The target is a diguanylate cyclase from Campylobacter concisus, possibly a single domain of it.

Target sequence: MEEKEMAKNILNHDPLTGLLNRASMQQILNQKELYENRDFAIVMCDIDNFKKINDTYGHSAGDAVLKSLSGIFKSTFRDEDRVARFGGEEFLAVVTGIKKDAAVNVVERVRETLNKNIVEFENIKINATMTFGVVAHDGTGEFSLEKMIKQADELLYVGKRNGKNIVMSADYDPKG

Starting nanobody, numbered sequentially along the chain: EVQLVESGGGLVQAGGSLRLSCVASGITLGDGFVAWYRQPPGNERDWVATIISSITVYADSVKGRFTVSRDNAKNTLYLQMNSLEPEDTATYYCWDDENEIWGQGTLVTVSS

Predicted structure:
Amino acid sequence: MEEKEMAKNILNHDPLTGLLNRASMQQILNQKELYENRDFAIVMCDIDNFKKINDTYGHSAGDAVLKSLSGIFKSTFRDEDRVARFGGEEFLAVVTGIKKDAAVNVVERVRETLNKNIVEFENIKINATMTFGVVAHDGTGEFSLEKMIKQADELLYVGKRNGKNIVMSADYDPKG
Amino acid sequence: EVQLVESGGGLVQAGGSLRLSCVASGITLGDGFVAWYRQPPGNERDWVATIISSITVYADSVKGRFTVSRDNAKNTLYLQMNSLEPEDTATYYCWDDENEIWGQGTLVTVSS
């Protein structure tokens, strides 16, 4: 029993950050019953200038940044929220039971906490920021989690183009 | 040959409205990323609004007052500007992200 649970945890979580891995998050997203007739938001998050951090301080410093930011995610998002490392420097969160403005407020708290966070690694102090794309929906009608993720990624790109360290948000557009 | 041409700027009193147009030629705007920026006199170019697919997003300073839209049949991007303030005085530019081109700009002056 204990070995089975440890193996499942290794399969479902990113070993560096302890967050859900991409595959586990996709399984959660595929459970459409969790979202039908419920307010929820998809949040795409990306570390600003992460390549520059790695290039300047090395990949071990980048790993320290990932761990530190993941700790902030765990302490700031609610237990019922789901947060995953979705790519190398990308994270995806699913926030349920709250409307767009409330979801944006949660994400702004994460962003502000990150702004004040100093990662200390081998006598180096690093401040890393993130950009966020938030797409909200009330779970009614026809909707696609894949389209919501795409739209959140598009919002993230707008934020990256327009200063970084910002939260961009919109309601889900079923035509997009 | 490929260009974006803005029009609709002018002098308007505070509280007034203007609609800017950006007509694309040599390219199709389609569902791509197109945006409005503005450059106030003596300042840097600031982001105003973006439309990508059918999603619209706005800078905080213009939310609720400005609306971006596009008409694919006319290959035109619009910016409806309401409740104009003197701080909205700027040269307004459109931007097409896929082709990385700017328009030449249209001047908006808001008098008090």
């Amino acid at each position: 029993m204990e070995e089975k649970e440890m193996a499942k945890n290794i399969l479902n979580h990113d070993p560096l950050t302890g967050l859900l891995n991409r595959a586990s998050m996709q399984q959660i997203l595929n459970q459409k019953e969790l979202y039908e007739n419920r307010d929820f938001a998809i949040v795409m998050c990306d570390i600003d200038n992460f390549k520059k951090i790695n290039d300047t301080y090395g990949h071990s410093a980048g790993d320290a940044v990932l761990k530190s930011l993941s700790g902030i995610f765990k302490s700031t998002f609610r237990d019922e929220d789901r947060v995953a490392r979705f790519g190398g420097e990308e994270f995806l969160a699913v926030v349920t039971g709250i409307k767009k403005d409330a979801a944006v407020n949660v994400v702004e708290r994460v962003r502000e906490t990150l702004n004040k966070n100093i990662v200390e690694f081998e006598n180096i102090k690093i401040n890393a920021t993130m950009t966020f794309g938030v797409v909200a929906h009330d779970g009614t009608g026809e909707f696609s989690l894949e389209k919501m993720i795409k739209q959140a990624d598009e919002l993230l790109y707008v934020g990256k183009r327009n200063g970084k360290n910002i939260v961009m948000s919109a309601d889900y557009d079923p035509k997009g | 040959e490929v260009q974006l041409v803005e029009s609709g700027g002018g002098l308007v009193q505070a509280g007034g409205s203007l609609r800017l147009s950006c007509v694309a030629s040599g390219i199709t705007l389609g569902d791509g990323f197109v945006a409005w920026y503005r450059q106030p006199p003596g300042n840097e170019r600031d982001w105003v609004a973006t439309i990508i697919s059918s999603i619209t997003v706005y800078a905080d300073s213009v939310k609720g007052r400005f609306t971006v839209s596009r008409d694919n049949a006319k290959n035109t991007l619009y910016l409806q500007m309401n409740s104009l303030e003197p701080e909205d005085t700027a040269t307004y530019y459109c931007w097409d992200d896929e082709n990385e081109i700017w328009g030449q700009g249209t001047l908006v002056t808001v008098s008090s």

All structures and binding outcomes here are computed predictions, not laboratory measurements.

## Trial 1

T50A with I55W, both in CDR2, is predicted to be very harmful relative to the parent (the best design so far, here the starting one). The parent's Thr50 rests against target Val158 and its Ile55 against target Gln151, while the variant has no reliable binding position. Alanine may leave a gap and tryptophan may crowd its neighbors, but their effects cannot be separated. Neither is kept.

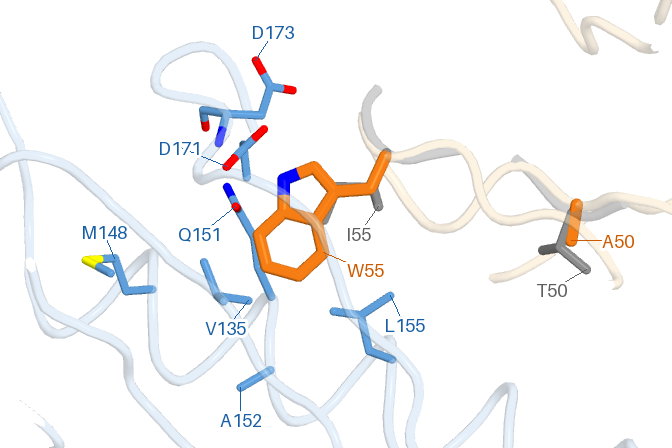
T50A and I55W overlaid on the parent's pose near target Gln151, Leu155 and Asp173, with old side chains gray, new ones orange and target residues blue. Only one of the repeated predictions is pictured each time, with dashes for its possible hydrogen bonds; the text follows the consensus of the predictions, so the two can differ.

## Trial 2

Pairing V57Y in CDR2 with W95R in CDR3 is also predicted to be very harmful. Binder Val57 lies against target Leu155 and binder Trp95 against target Arg161, but the variant cannot be placed with confidence. Tyrosine may be too bulky, and the new arginine would face another positive charge. The parent stays.

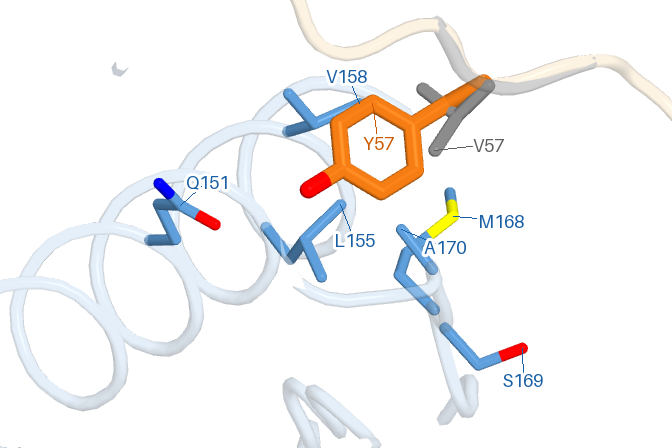
V57Y overlaid on the parent's pose near target Leu155, Val158 and Met168.

## Trial 3

For S53K and S54K in CDR2, the predicted effect is severely harmful. Binder Ser53 only grazes target Gly176, whereas Ser54 hydrogen-bonds to target Asp173. With the lysines, no dependable complex emerges. Although a positive charge could suit the aspartate, target Lys175 is also nearby and may repel it. Both are dropped.

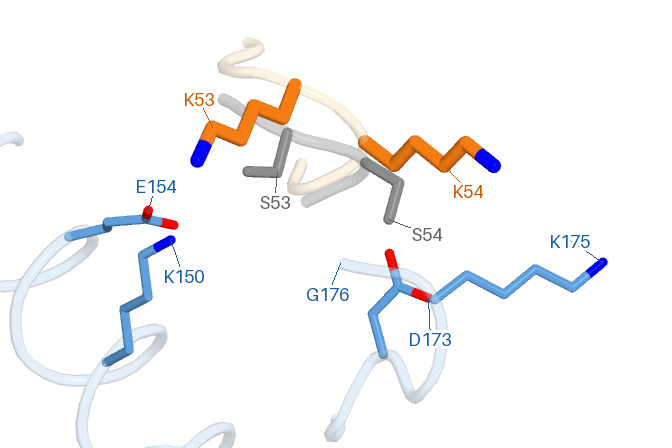
S53K and S54K near target Asp173, Lys175 and Gly176.

## Trial 4

T50P and I55A together are predicted to be strongly harmful, so the parent stands. Its contacts with target Val158 and Gln151 give way to an uncertain binding position. Proline removes a backbone hydrogen-bond donor and could distort the start of CDR2, while alanine offers much less packing surface than isoleucine.

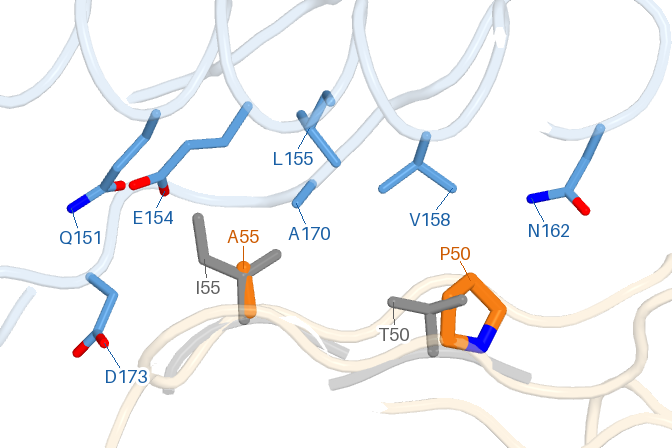
T50P and I55A overlaid on the parent's pose near target Gln151, Leu155 and Val158.

## Trial 5

The CDR2 pair T56S and V57T is predicted to be very harmful and is discarded. Binder Thr56 has no consistent target contact, Val57 touches target Leu155, and the variant finds no convincing fit. Threonine has roughly valine's shape but puts a hydroxyl where a methyl was, which may suit the leucine poorly. An indirect effect from position 56 is also possible.

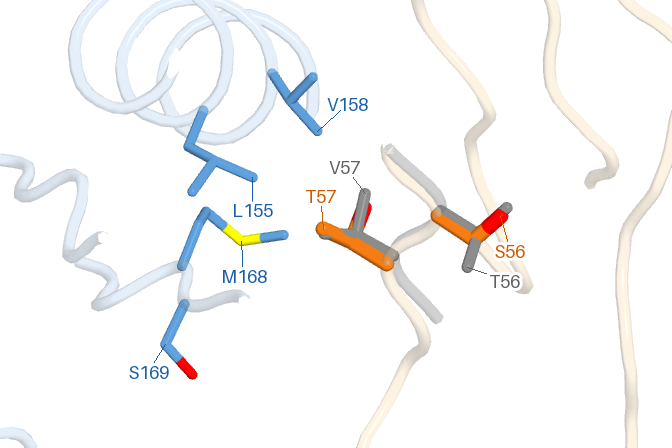
T56S and V57T near target Leu155, Val158 and Met168.

## Trial 6

Combining T50Y and I52K in CDR2 is predicted to be highly harmful. Binder Thr50 and Ile52 sit against Val158 and Glu154 on one target helix, and the variant cannot be docked reliably. Lysine could in principle pair with the glutamate, but lost isoleucine packing or the tyrosine's bulk may outweigh that. The parent is unchanged.

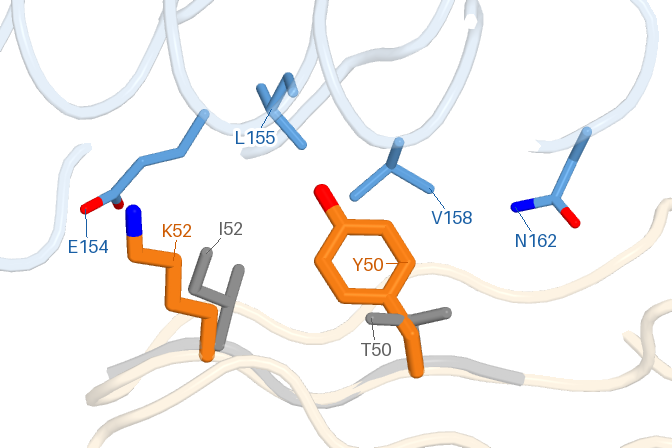
T50Y and I52K overlaid on the parent's pose near target Glu154, Leu155 and Val158.

## Trial 7

I52F with S54T is predicted to be very harmful, and neither is retained. The parent's packing against target Glu154 and hydrogen bond to target Asp173 give way to an unresolved binding position. Phenylalanine stays nonpolar but is broader than isoleucine, and threonine keeps the hydroxyl but branches near the backbone. Shape may therefore matter as much as chemical class.

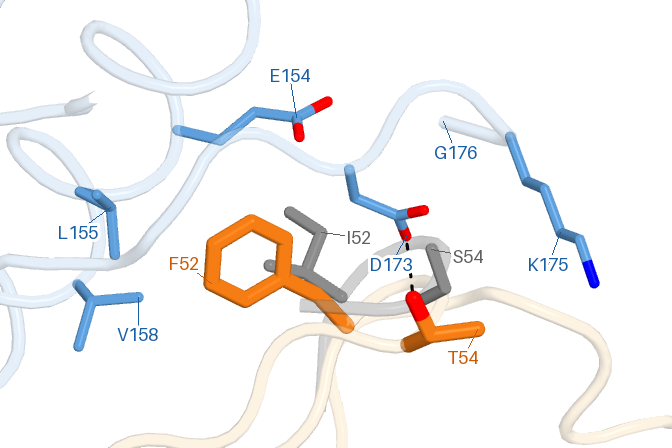
I52F and S54T near target Glu154, Val158 and Asp173.

## Trial 8

T28D and V34N, both in CDR1, are predicted to be harmless, leaving the design about level with the parent. Neither position contacts the target consistently before or after, which probably explains why added charge and polarity matter so little. With no gain, they are not carried forward.

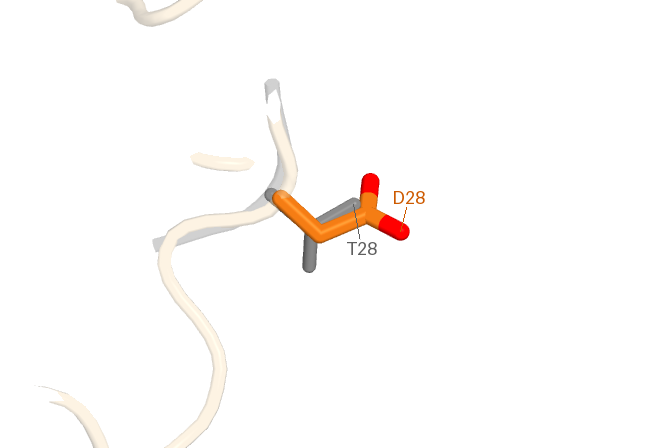
T28D, with no target residue close enough to be drawn.

## Trial 9

F33M in CDR1 with S54G in CDR2 is predicted to be helpful, and this variant becomes the parent. Binder Met33 lies against target Tyr157 and Val158, as the phenylalanine did. Gly54 still hydrogen-bonds to target Asp173, using its backbone. A flexible methionine may fit the helix more closely, and glycine may let the loop settle, but the partners are unchanged and do not show which mutation helps.

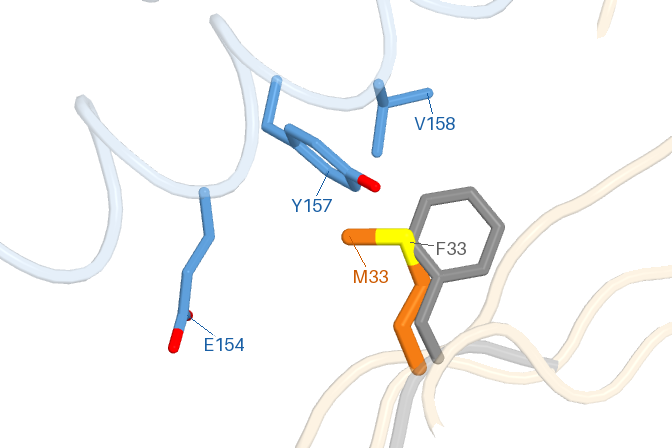
F33M near target Glu154, Tyr157 and Val158.

## Trial 10

T50Y and I52K, now made on the new parent, are again predicted to be very harmful and are rejected. Binder Thr50 and Ile52 still meet target Val158 and Glu154, and replacing them again leaves no trustworthy complex. Having Met33 and Gly54 in the binder does not rescue the pair.

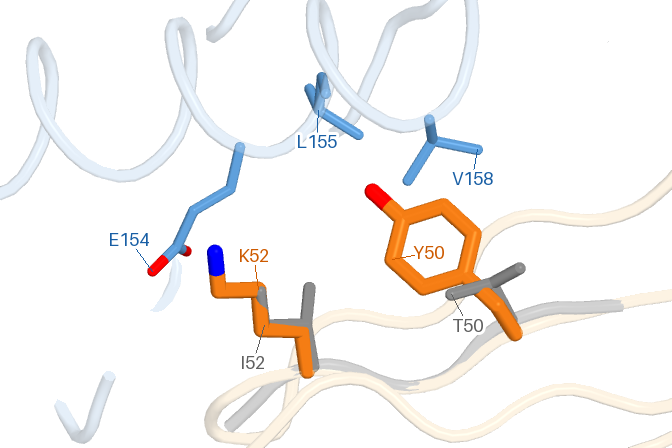
T50Y and I52K overlaid on the parent's pose near target Glu154, Leu155 and Val158.

## Trial 11

In CDR3, W95E with D97M is predicted to be helpful, and both pass into the parent. Previously, binder Trp95 leaned on target Arg161, while Asp97 formed a salt bridge with that arginine and both touched and hydrogen-bonded to target Tyr157. Now Glu95 supplies the salt bridge, and Met97 lies against Tyr157 and Arg161.

The acidic and nonpolar roles have in effect traded places, which may give the arginine a better-placed partner while covering the tyrosine ring. Elsewhere, binder Tyr37 gains a hydrogen bond to target Arg161, binder Met33 reaches target Glu154, and binder Ile55 reaches target Ala170. The credit belongs to the pair.

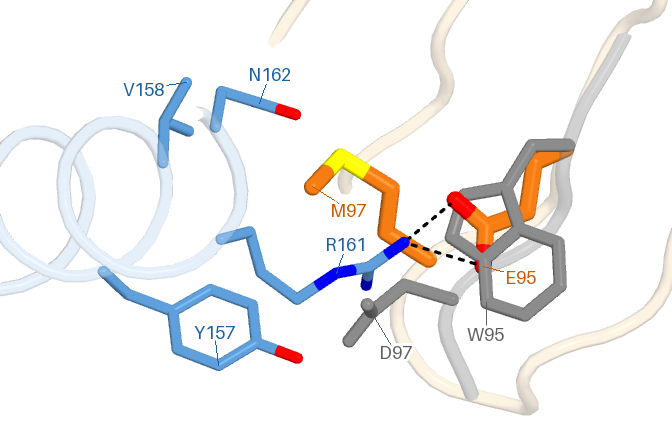
W95E and D97M near target Tyr157, Val158 and Arg161.

## Trial 12

The prediction for T50M with G54E is strongly harmful, so the parent remains. Binder Thr50 touches target Val158 and the Gly54 backbone bonds to target Asp173, but the variant has no credible placement. Methionine may overfill the threonine's space, and glutamate would bring a negative charge up to the aspartate.

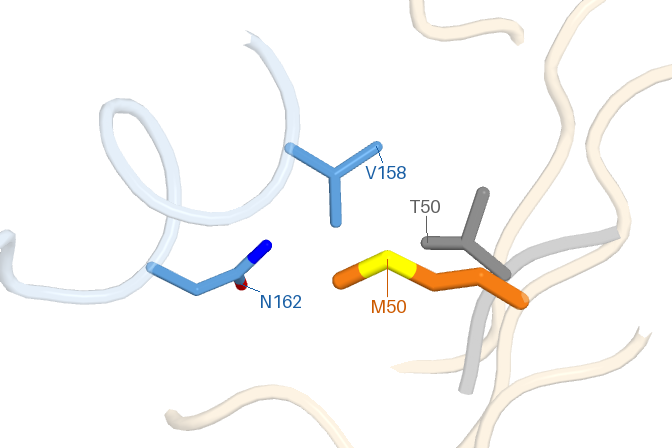
T50M near target Val158 and Asn162.

## Trial 13

V57M and M97E are predicted to be very harmful together, and both are dropped. Binder Val57 contacts target Leu155 and binder Met97 covers target Tyr157 and Arg161, whereas the variant's position is uncertain. The starting design tolerates an acid at 97, but a second one beside binder Glu95 may be unfavorable. The longer side chain at 57 could also be responsible.

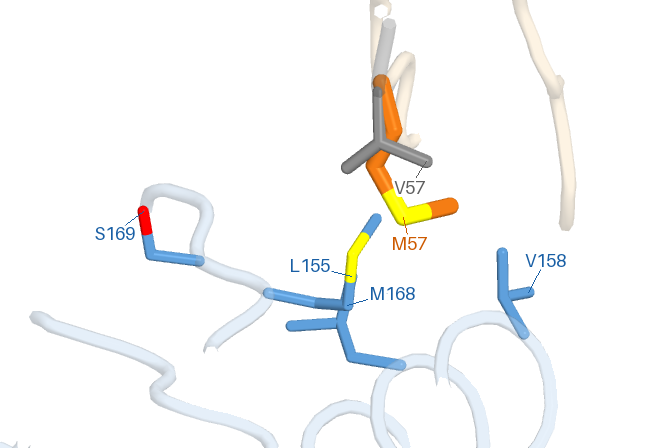
V57M near target Leu155, Val158 and Met168.

## Trial 14

V57T with E95R is predicted to be severely harmful and is not kept. The mutations put a polar group by target Leu155 and turn the salt-bridge partner of target Arg161 into a like charge. No reliable complex results. Repulsion is a plausible cause, though V57T also appears in the harmful pair of trial 5.

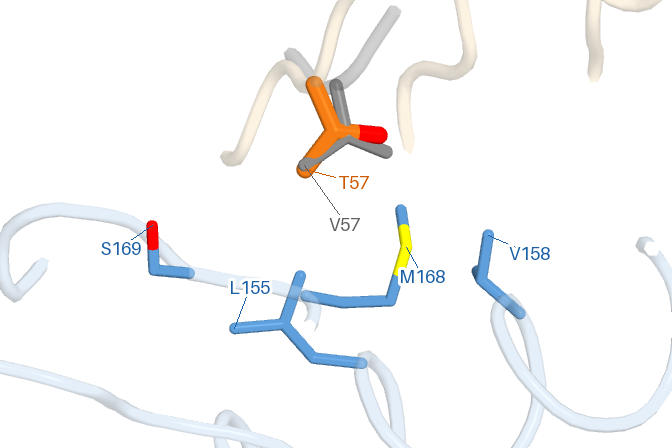
V57T near target Leu155, Val158 and Met168.

## Trial 15

S53G and G54H in CDR2 are predicted to be helpful, making this variant the parent. Binder Ser53 brushes target Asp173, Lys175 and Gly176, while its replacement, Gly53, brushes only Asp173. His54 keeps the backbone hydrogen bond to Asp173, adds a side-chain one, and rests against Asp173 and Lys175. Binder Met97 also gains contact with target Val158.

A largely neutral ring able to hydrogen-bond seems well suited to this loop of mixed charges. Glycine may supply the flexibility to position it, so histidine cannot take sole credit.

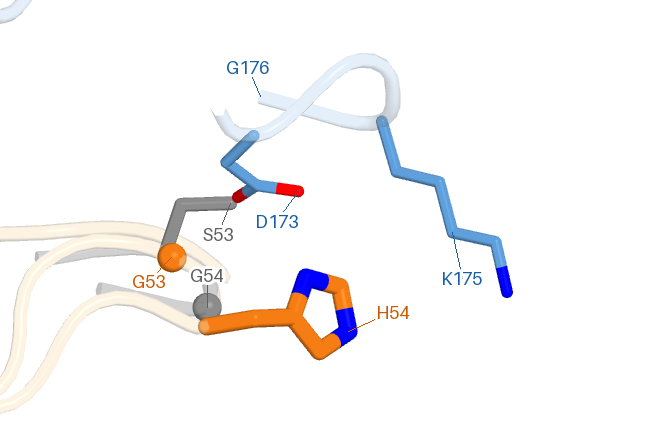
S53G and G54H near target Asp173, Lys175 and Gly176.

## Trial 16

I55Y with E95R is predicted to be very harmful, and the parent is retained. Binder Ile55 nestles against target Gln151, Ala170 and Asp173, and binder Glu95 pairs with target Arg161. The variant cannot be positioned confidently. Tyrosine may not fit the isoleucine's space, and arginine again puts like charges together.

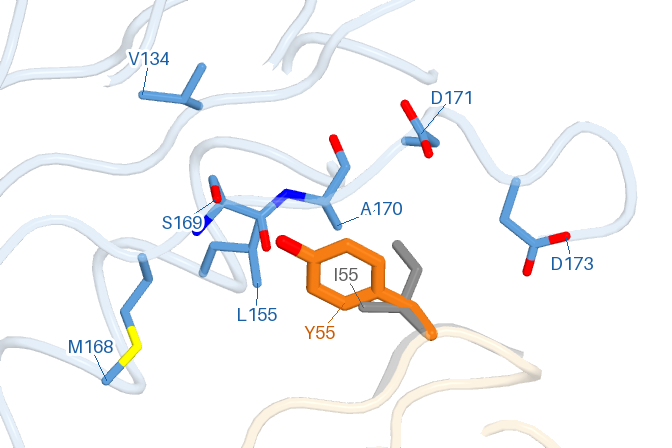
I55Y overlaid on the parent's pose near target Leu155, Ala170 and Asp173.

## Final design

The best design comes from trial 15 and carries F33M, S53G, S54H, W95E and D97M relative to the start. It is predicted to bind far better than the starting nanobody, with a confidently modelled interface.

Final sequence: EVQLVESGGGLVQAGGSLRLSCVASGITLGDGMVAWYRQPPGNERDWVATIIGHITVYADSVKGRFTVSRDNAKNTLYLQMNSLEPEDTATYYCEDMENEIWGQGTLVTVSS

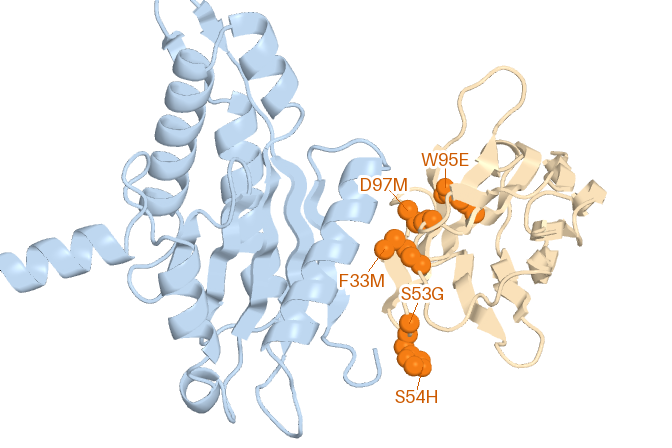
The final complex, with the target pale blue, the binder pale orange and side chains that differ from the start as orange spheres.

## What the target wants

Along the target helix, the predictions favor an acid at binder position 95 to pair with Arg161, and flexible nonpolar methionines at 33 and 97 to cover Glu154, Tyr157 and Val158. The binder's framework also contributes: Tyr37 hydrogen-bonds to target Arg161 and Asn162, and Trp47 lies against target Val158, Asn162 and Met168. At the target's Asp173 and Lys175, the favored combination is a hydrogen-bonding histidine at binder position 54 with glycine at 53.

The predictions also favor keeping the binder's compact, branched Thr50, Ile52, Ile55 and Val57, although Val57 is not among the final design's main contacts. Every variant altering any of them fares much worse, as does every variant with arginine at 95 or with lysine, glutamate or threonine at 54. Those mutations all come in pairs, so the individual warnings are inferences. One possible weakness remains untested: binder Glu98 sits close to the like-charged target Glu154.